# Nanobody swaps against redox-active disulfide protein 2

Target, bacterial redox-active disulfide protein 2: MDIKVLGMGCANCEKLERMVFNALAELNIDANVQKVQDIPEIMKYGVMSTPGLVINEKVVLSGRVPSKAELEKIILEHANQ

Starting nanobody: QVQLQESGGGLVQPGGSLRLSCAASGFVTGISYDSWVRQAPGEGREWVSSIRNIDGRTFYAKSVKGRFTIARDNVKNTLYLLMDSLKSDDTAVYYCAKLVGDEYYDRISWGQGTQVTVSS

Predicted starting complex, target first:
């Protein structure tokens, strides 16, 4: 499972990244996590705002920070893909 | 919220030139980047070029460097892409975008796109 957090280092972008690492540890899921700060890579996904959450090259949310429960649900839904 | 509108696309022969324009209908404060991004049929979006508004520094994808020029007219609030030595691989819908960094979020406004077709 490949997870990317999109953003130029905004505060909610950093918060989402921390939440992703915490959720993976709590769920005991092994995933590759990247922070994507480069404008070329961010623009590739066509999002309207950051933070963006990308799992296996699919944008699963953008422009908000989910609850812990919502984030864990999203991660579990994509863990078998 | 900024609204963006591209124009200047069209049909051109290989080796030809076009100038794309992107008119903006609002202003933003803070550090921002104006960008051109293109999408060929059946492909993902490809970043083409950016200009940083605070100092005018320009950035280009390897595939277009030396052929394309990004420029901004601050009086008209208009972004340009001057495209020279066009190739069939440049055929795409061209979008302008404005990325504004904020303390909590980055915001990206997108235009509707303008078609560029390079016939071979």
């Amino acid at each position: 499972m490949d997870i990317k957090v999109l953003g130029m280092g905004c505060a909610n972008c950093e918060k989402l990244e921390r939440m992703v690492f915490n959720a993976l540890a709590e769920l005991n899921i092994d995933a590759n996590v990247q922070k994507v700060q480069d404008i070329p890579e961010i623009m590739k996904y066509g999002v309207m705002s950051t933070p963006g959450l990308v799992i296996n090259e699919k944008v699963v949310l953008s422009g908000r920070v989910p609850s812990k429960a919502e984030l864990e649900k999203i991660i579990l839904e994509h863990a078998n893909q | 919220q900024v609204q963006l509108q591209e124009s200047g696309g069209g049909l051109v022969q290989p080796g030809g030139s076009l100038r794309l324009s992107c008119a903006a209908s609002g202003f933003v404060t803070g550090i921002s980047y104006d960008s051109w991004v293109r999408q060929a049929p059946g492909e993902g979006r490809e970043w083409v070029s950016s200009i940083r508004n605070i100092d005018g520094r320009t950035f280009y994808a390897k595939s277009v460097k030396g052929r394309f020029t990004i420029a901004r007219d601050n009086v008209k609030n208009t972004l340009y892409l001057l495209m020279d030595s066009l190739k069939s691989d440049d055929t795409a819908v061209y979008y302008c975008a404005k990325l504004v960094g904020d303390e909590y979020y980055d915001r990206i406004s997108w235009g509707q796109g303008t078609q560029v077709t390079v016939s071979s």

The site combines the target's loops around M8–C10 and G46–P51 with helical residues including A11, N12, I39 and M43. The nanobody's CDR3 runs along the loops, while its framework gathers around target M43.

Numbering is sequential along each chain, and residues belong to the nanobody unless marked as the target's. All structures and binding effects here are computed, and would need experiments to confirm them. Each mutant is compared with the reference, the best design so far.

## D102->G

D102, in CDR3, only grazes target C10. Is binding preserved with glycine?

Preserved and greatly improved, the prediction says, so this becomes the reference. The contacts are unchanged and don't explain the gain. Glycine may let the loop bend more comfortably.

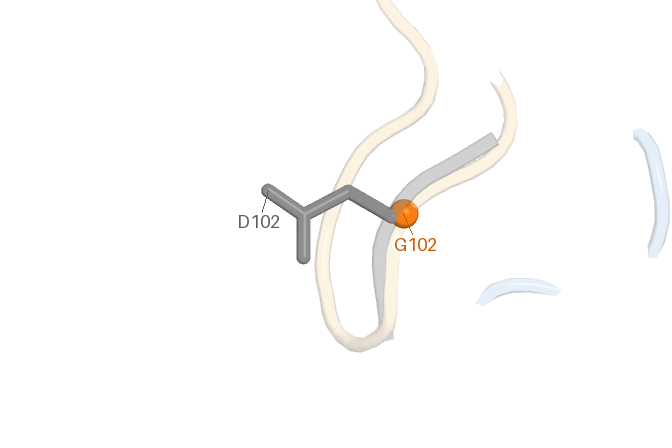
D102->G, with the old side chain gray and the new orange; target residues, blue in other close-ups, are too distant to appear. In every panel, a dashed line is a polar contact in that particular model; only those that persist from model to model count as bonds in the text.

## Y105->G

Y105, in CDR3, hydrogen-bonds to target N12 and rests against target N12, P51 and G63. What is the verdict on glycine?

Beneficial for predicted binding, and the swap is kept. G105 merely brushes target C10 and T50, and Y104 loses its backbone-to-backbone bond with target N12. Perhaps fitting the ring costs more than its contacts return.

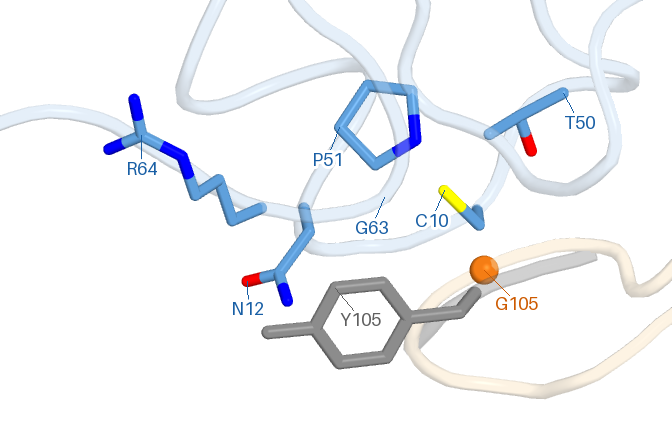
Y105->G beside target N12, T50, P51 and G63.

## Y104->P

Y104, in CDR3, lies against target A11, and its backbone bonds to target N12. Is proline's effect on affinity positive, negative or null?

Strongly negative, as computed. P104 makes only glancing contact, and E103 trades its backbone-to-backbone bond with target A11 for other contacts. Proline, rigid and lacking an amide hydrogen, probably disrupts this stretch's backbone pairing.

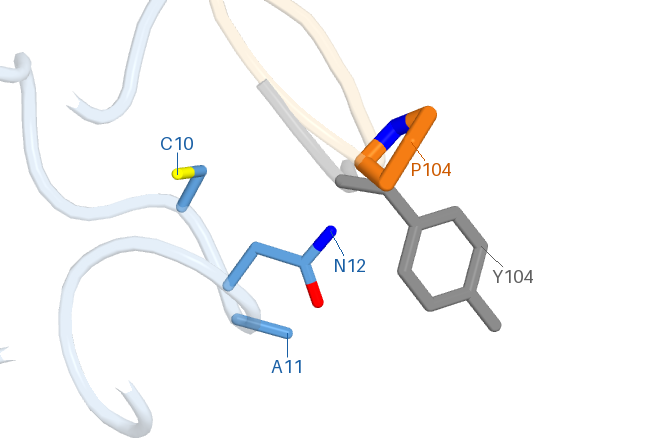
Y104->P beside target C10, A11 and N12.

## G105->F

G105 scarcely reaches target C10 and T50. Is it fair to claim that phenylalanine makes a better binder?

No, it is predicted to bind worse. Y104 regains its backbone pairing with target N12, but the new ring only skims target C10, T50 and P51, apparently adding bulk for little return.

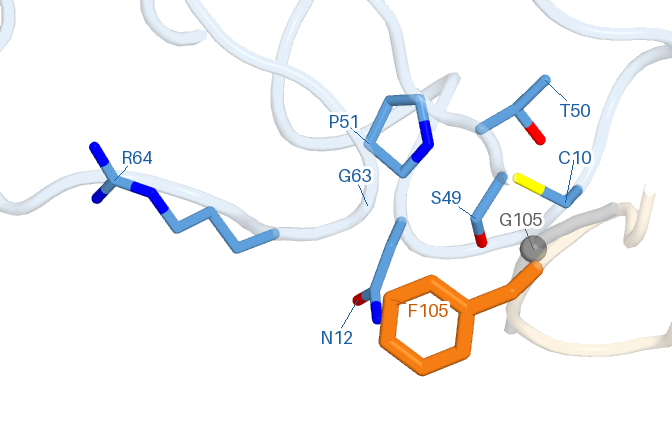
G105->F beside target C10, T50 and P51.

## L99->I/Y104->L

L99, in CDR3, sits against target M8, I39 and M43, while Y104 contacts target A11 and N12. Does binding survive both swaps?

Yes, it is essentially preserved in the model, and the reference stands. I99 meets the same hydrophobic residues. L104 gives up target A11 but keeps the backbone bond to target N12, suggesting that the ring is dispensable.

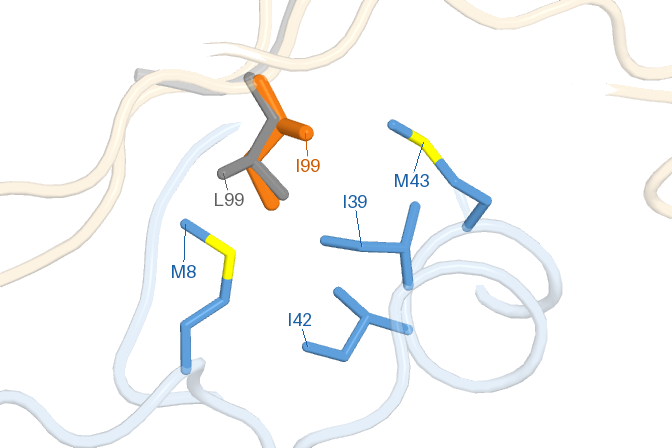
L99->I beside target M8, I39 and M43.

## G101->Y/G105->N

These CDR3 glycines make faint contact, G101 with target M8 and G105 with target C10 and T50. How does the double swap fare?

It improves predicted binding, and both swaps carry forward. Y101 settles against target M8, while N105 hydrogen-bonds to target N12 and the backbone of target T50. The backbone of Y104 pairs with that of target N12, and the backbone of D106 bonds to target S49. Either swap, or both, could be responsible.

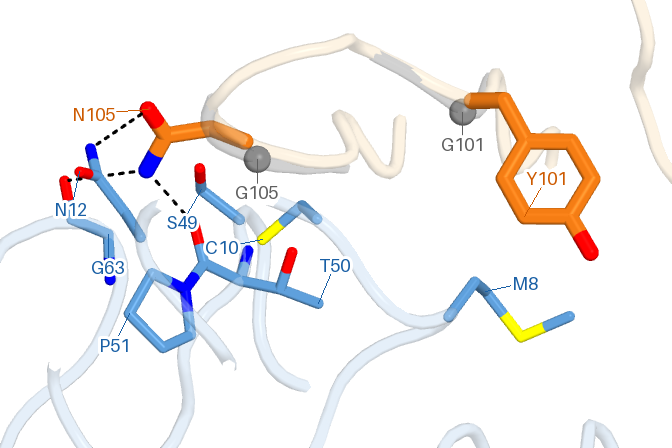
G101->Y/G105->N beside target M8, N12 and T50.

## L99->R

L99 nestles among target M8, I39 and M43. Does arginine raise affinity, lower it or leave it alone?

It lowers predicted affinity sharply. R99 cannot be placed reliably, so its contacts are unknown. A charged group is probably costly to bury in this hydrophobic patch.

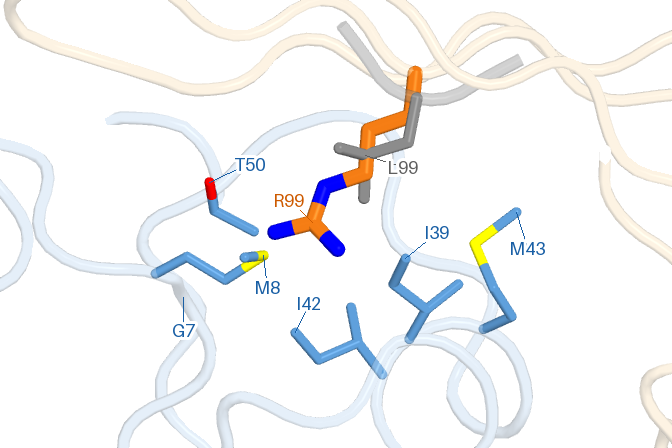
L99->R beside target M8, I39 and M43.

## Y104->H/N105->D

Y104 contacts target A11 and N12, and N105 bonds to target N12 and T50. Would this mutant be the better binder?

No, it is expected to bind far worse. H104 keeps the backbone pairing, but D105 loses asparagine's hydrogen bonds and D106 its bond to target S49. Aspartate's inability to donate a side-chain hydrogen bond is a plausible cause, though neither swap is tested alone.

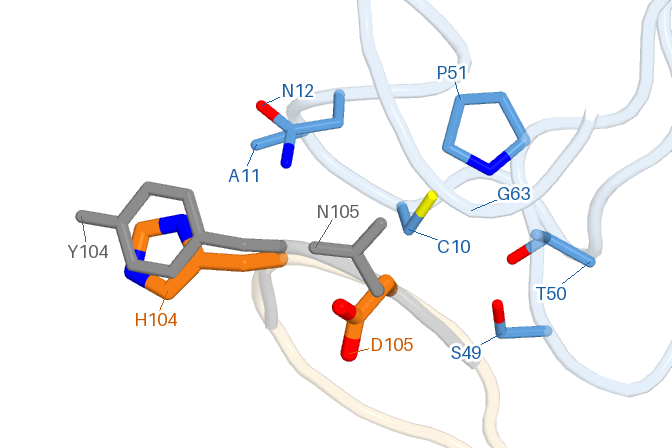
Y104->H/N105->D beside target A11, N12 and T50.

## N105->F

N105 bridges target N12 and the backbone of target T50. Does binding hold up with phenylalanine?

No, predicted binding is much reduced. F105 presses against target N12, P51 and G63 but forms neither hydrogen bond. Nonpolar contact seems a poor substitute here.

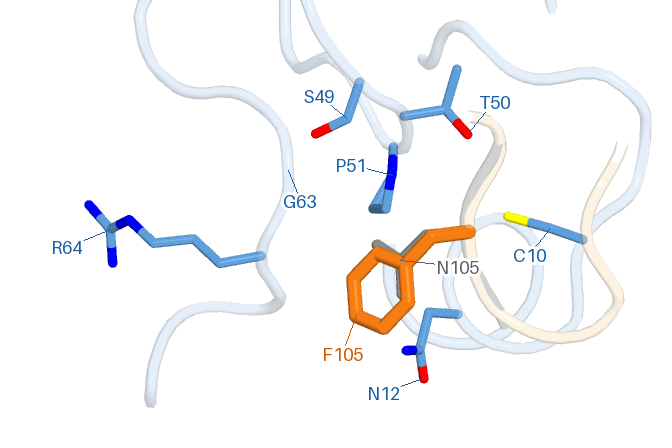
N105->F beside target N12, T50, P51 and G63.

## Y33->F/Y104->Q

Y33, in CDR1, leans on target I39, and Y104 on target A11. What is the verdict on this pair?

Neutral by prediction, so the reference stays. F33 still meets target I39, suggesting that the hydroxyl matters little. Q104 loses the packing against target A11 but retains the backbone pairing with target N12.

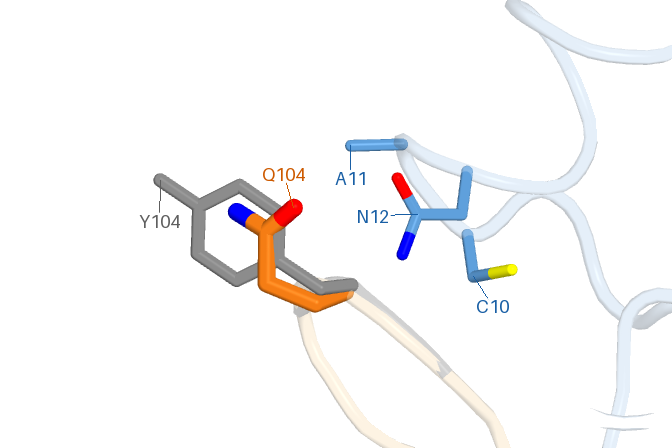
Y104->Q beside target C10, A11 and N12.

## N105->Y

N105 hydrogen-bonds to target N12 and T50. Is a return to tyrosine positive, negative or null for affinity?

Negative, in the model. Y105 bonds to target N12 and reaches target P51 and G63, but loses the link to target T50. The surviving hydrogen bond may explain why it suffers less than phenylalanine.

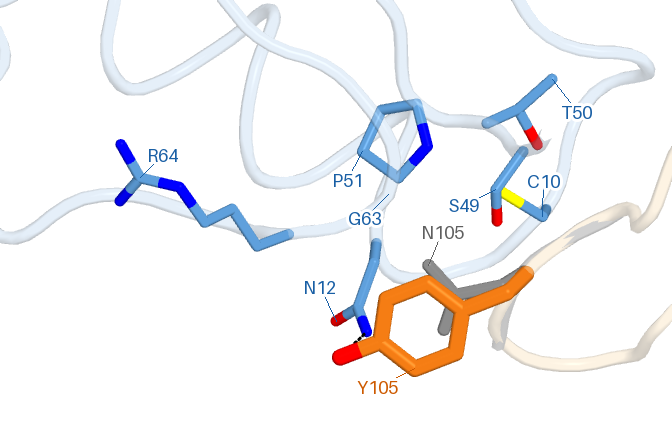
N105->Y beside target N12, T50, P51 and G63.

## R107->H

R107, in CDR3, only brushes target M48 and S49. Can histidine be said to bind better?

No, predicted binding is about equal, and the swap is not kept. H107 touches the same residues just as lightly, so this side chain probably contributes little.

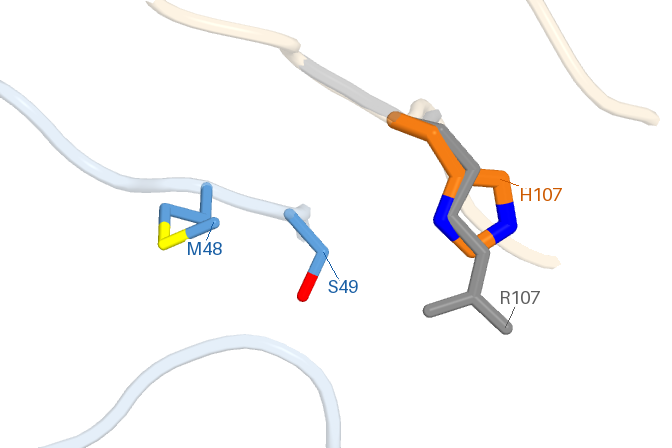
R107->H beside target M48 and S49.

## Y104->N/N105->D

Y104 meets target A11 and N12, while N105 links target N12 and T50. Is binding preserved in this mutant?

No, it falls steeply in the prediction. N104 maintains the backbone pairing, but D105 makes no hydrogen bonds to the target, and D106 loses its bond to target S49. Suspicion again falls on aspartate, without proof.

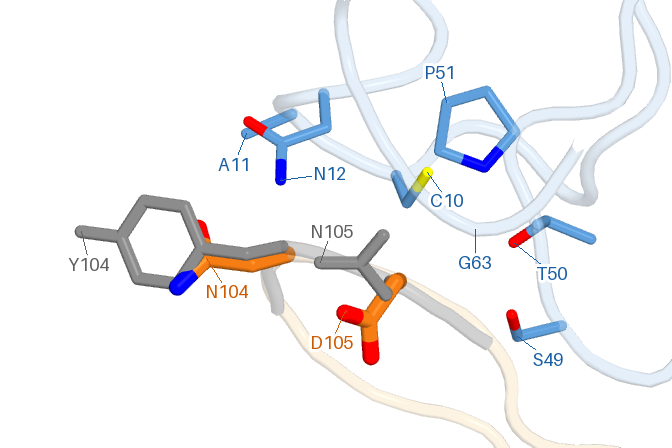
Y104->N/N105->D beside target N12, S49 and T50.

## G102->V

G102 has only marginal contact with target C10. How is valine judged?

Highly detrimental to computed binding. V102 has the same marginal contact, which explains nothing. With aspartate and valine both far behind glycine, the loop may need a backbone shape that side chains disfavor.

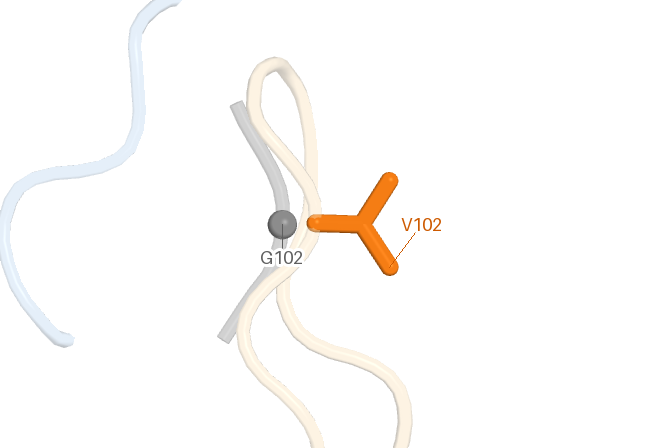
G102->V, with no target residue near enough to draw.

## D106->H

D106, in CDR3, hydrogen-bonds to target T50 and the backbone of target M8, while its own backbone bonds to target S49 and T50. Which way, if any, does histidine move affinity?

Downward, as modelled. H106 keeps the other bonds and meets target C10, but loses the side-chain bond to target T50 and the packing against target M8. A carboxylate probably bridges the two loops better.

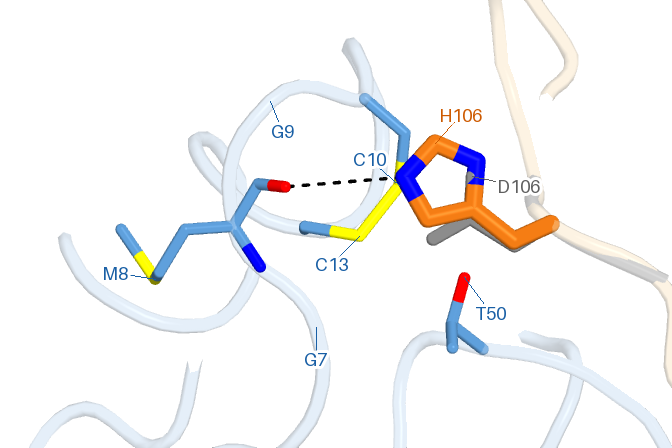
D106->H beside target M8, C10 and T50.

## Y101->V

Y101 rests on target M8. Does the prediction agree with a claim that valine binds better?

It agrees, and this mutant becomes the reference. V101 also rests on target M8, while A97 loses contact with target M43, so the contacts don't account for the gain. A compact, branched side chain may suit the loop better.

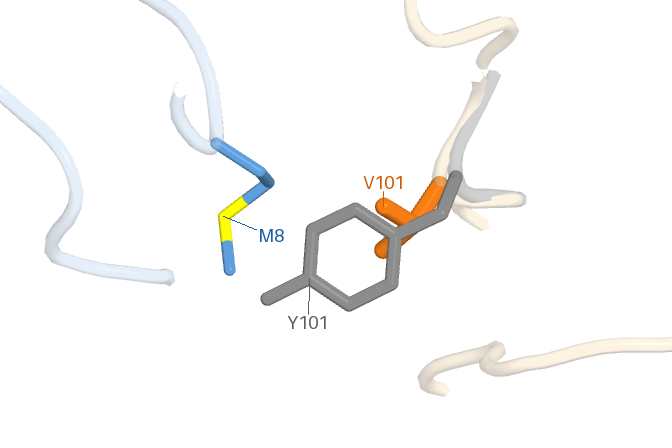
Y101->V beside target M8.

## Y33->G/E103->L

Y33 now covers target M8 and I39, and the backbone of E103, in CDR3, pairs with target A11. Does binding withstand both swaps?

No, it is predicted to drop greatly. L103 keeps the pairing, but G33 has no stable contact. W47 parts from target M43 and L99 from target I39, although S35 gains target M43. Losing the ring may loosen the hydrophobic cluster, but the swaps' effects cannot be separated.

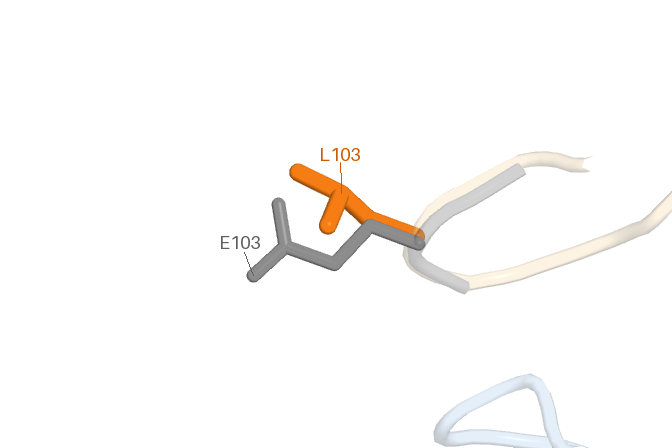
E103->L, with no target residue near enough to draw.

## D106->E

D106 ties together target M8, S49 and T50. What is the verdict on glutamate?

Neutral for predicted binding, so aspartate stays. E106 keeps the hydrogen bonds and adds contact with target C10, while V101 loses target M8 and A97 regains target M43. The carboxylate seems to matter more than side-chain length.

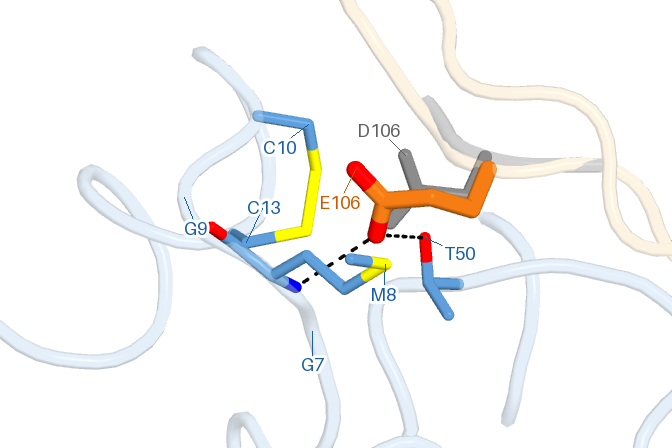
D106->E beside target M8, C10 and T50.

## R107->N

R107 now just grazes target M48. Is asparagine's effect positive, negative or null?

Essentially null, as computed, and the reference is unchanged. N107 lightly touches target M48 and S49, consistent with a peripheral position.

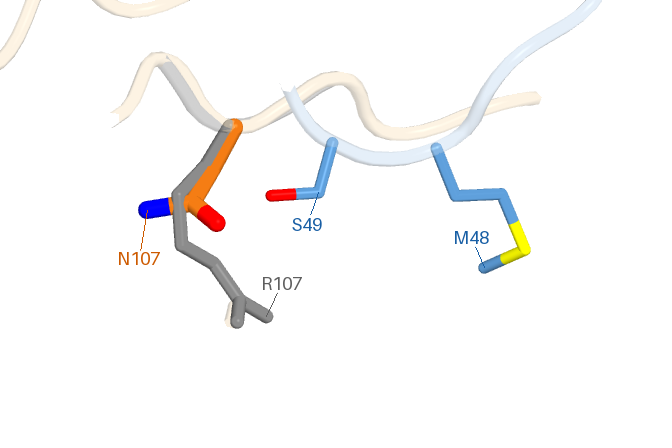
R107->N beside target M48 and S49.

## What this target wants from a binder

The best design carries G101->V/D102->G/Y105->N and is predicted to bind far better than the start, with a confidently modelled interface.

Its sequence: QVQLQESGGGLVQPGGSLRLSCAASGFVTGISYDSWVRQAPGEGREWVSSIRNIDGRTFYAKSVKGRFTIARDNVKNTLYLLMDSLKSDDTAVYYCAKLVVGEYNDRISWGQGTQVTVSS

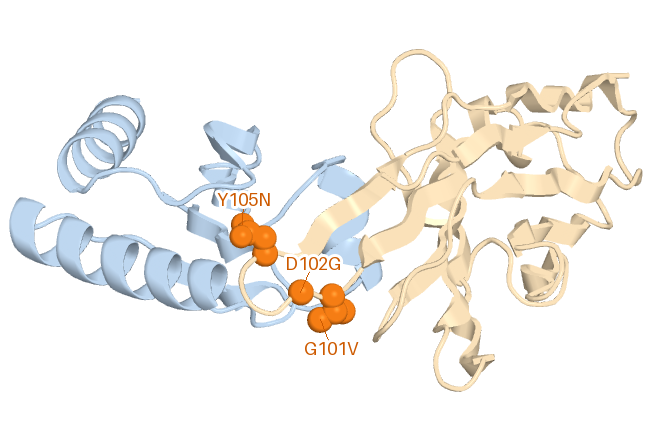
The final complex, with the target pale blue, the nanobody pale orange and side chains that differ from the start as orange spheres.

The predictions favor a hydrophobic cover over target M8, I39 and M43: an aromatic ring at 33, leucine or isoleucine at 99, and valine at 101. V37, W47, I108 and W110 also surround target M43, though no mutant tests them.

Further along CDR3, they favor flexibility and hydrogen bonds: glycine at 102, backbone pairing from 103 and 104 to target A11 and N12, asparagine at 105 to link target N12 and T50, and an acidic side chain at 106. Position 107 appears tolerant, and 104 seems to accept leucine or glutamine.

They disfavor arginine at 99, aspartate or valine at 102, proline at 104, aromatic rings at 105 and histidine at 106. Glycine at 33 and aspartate at 105 also look risky, though that evidence comes only from double swaps.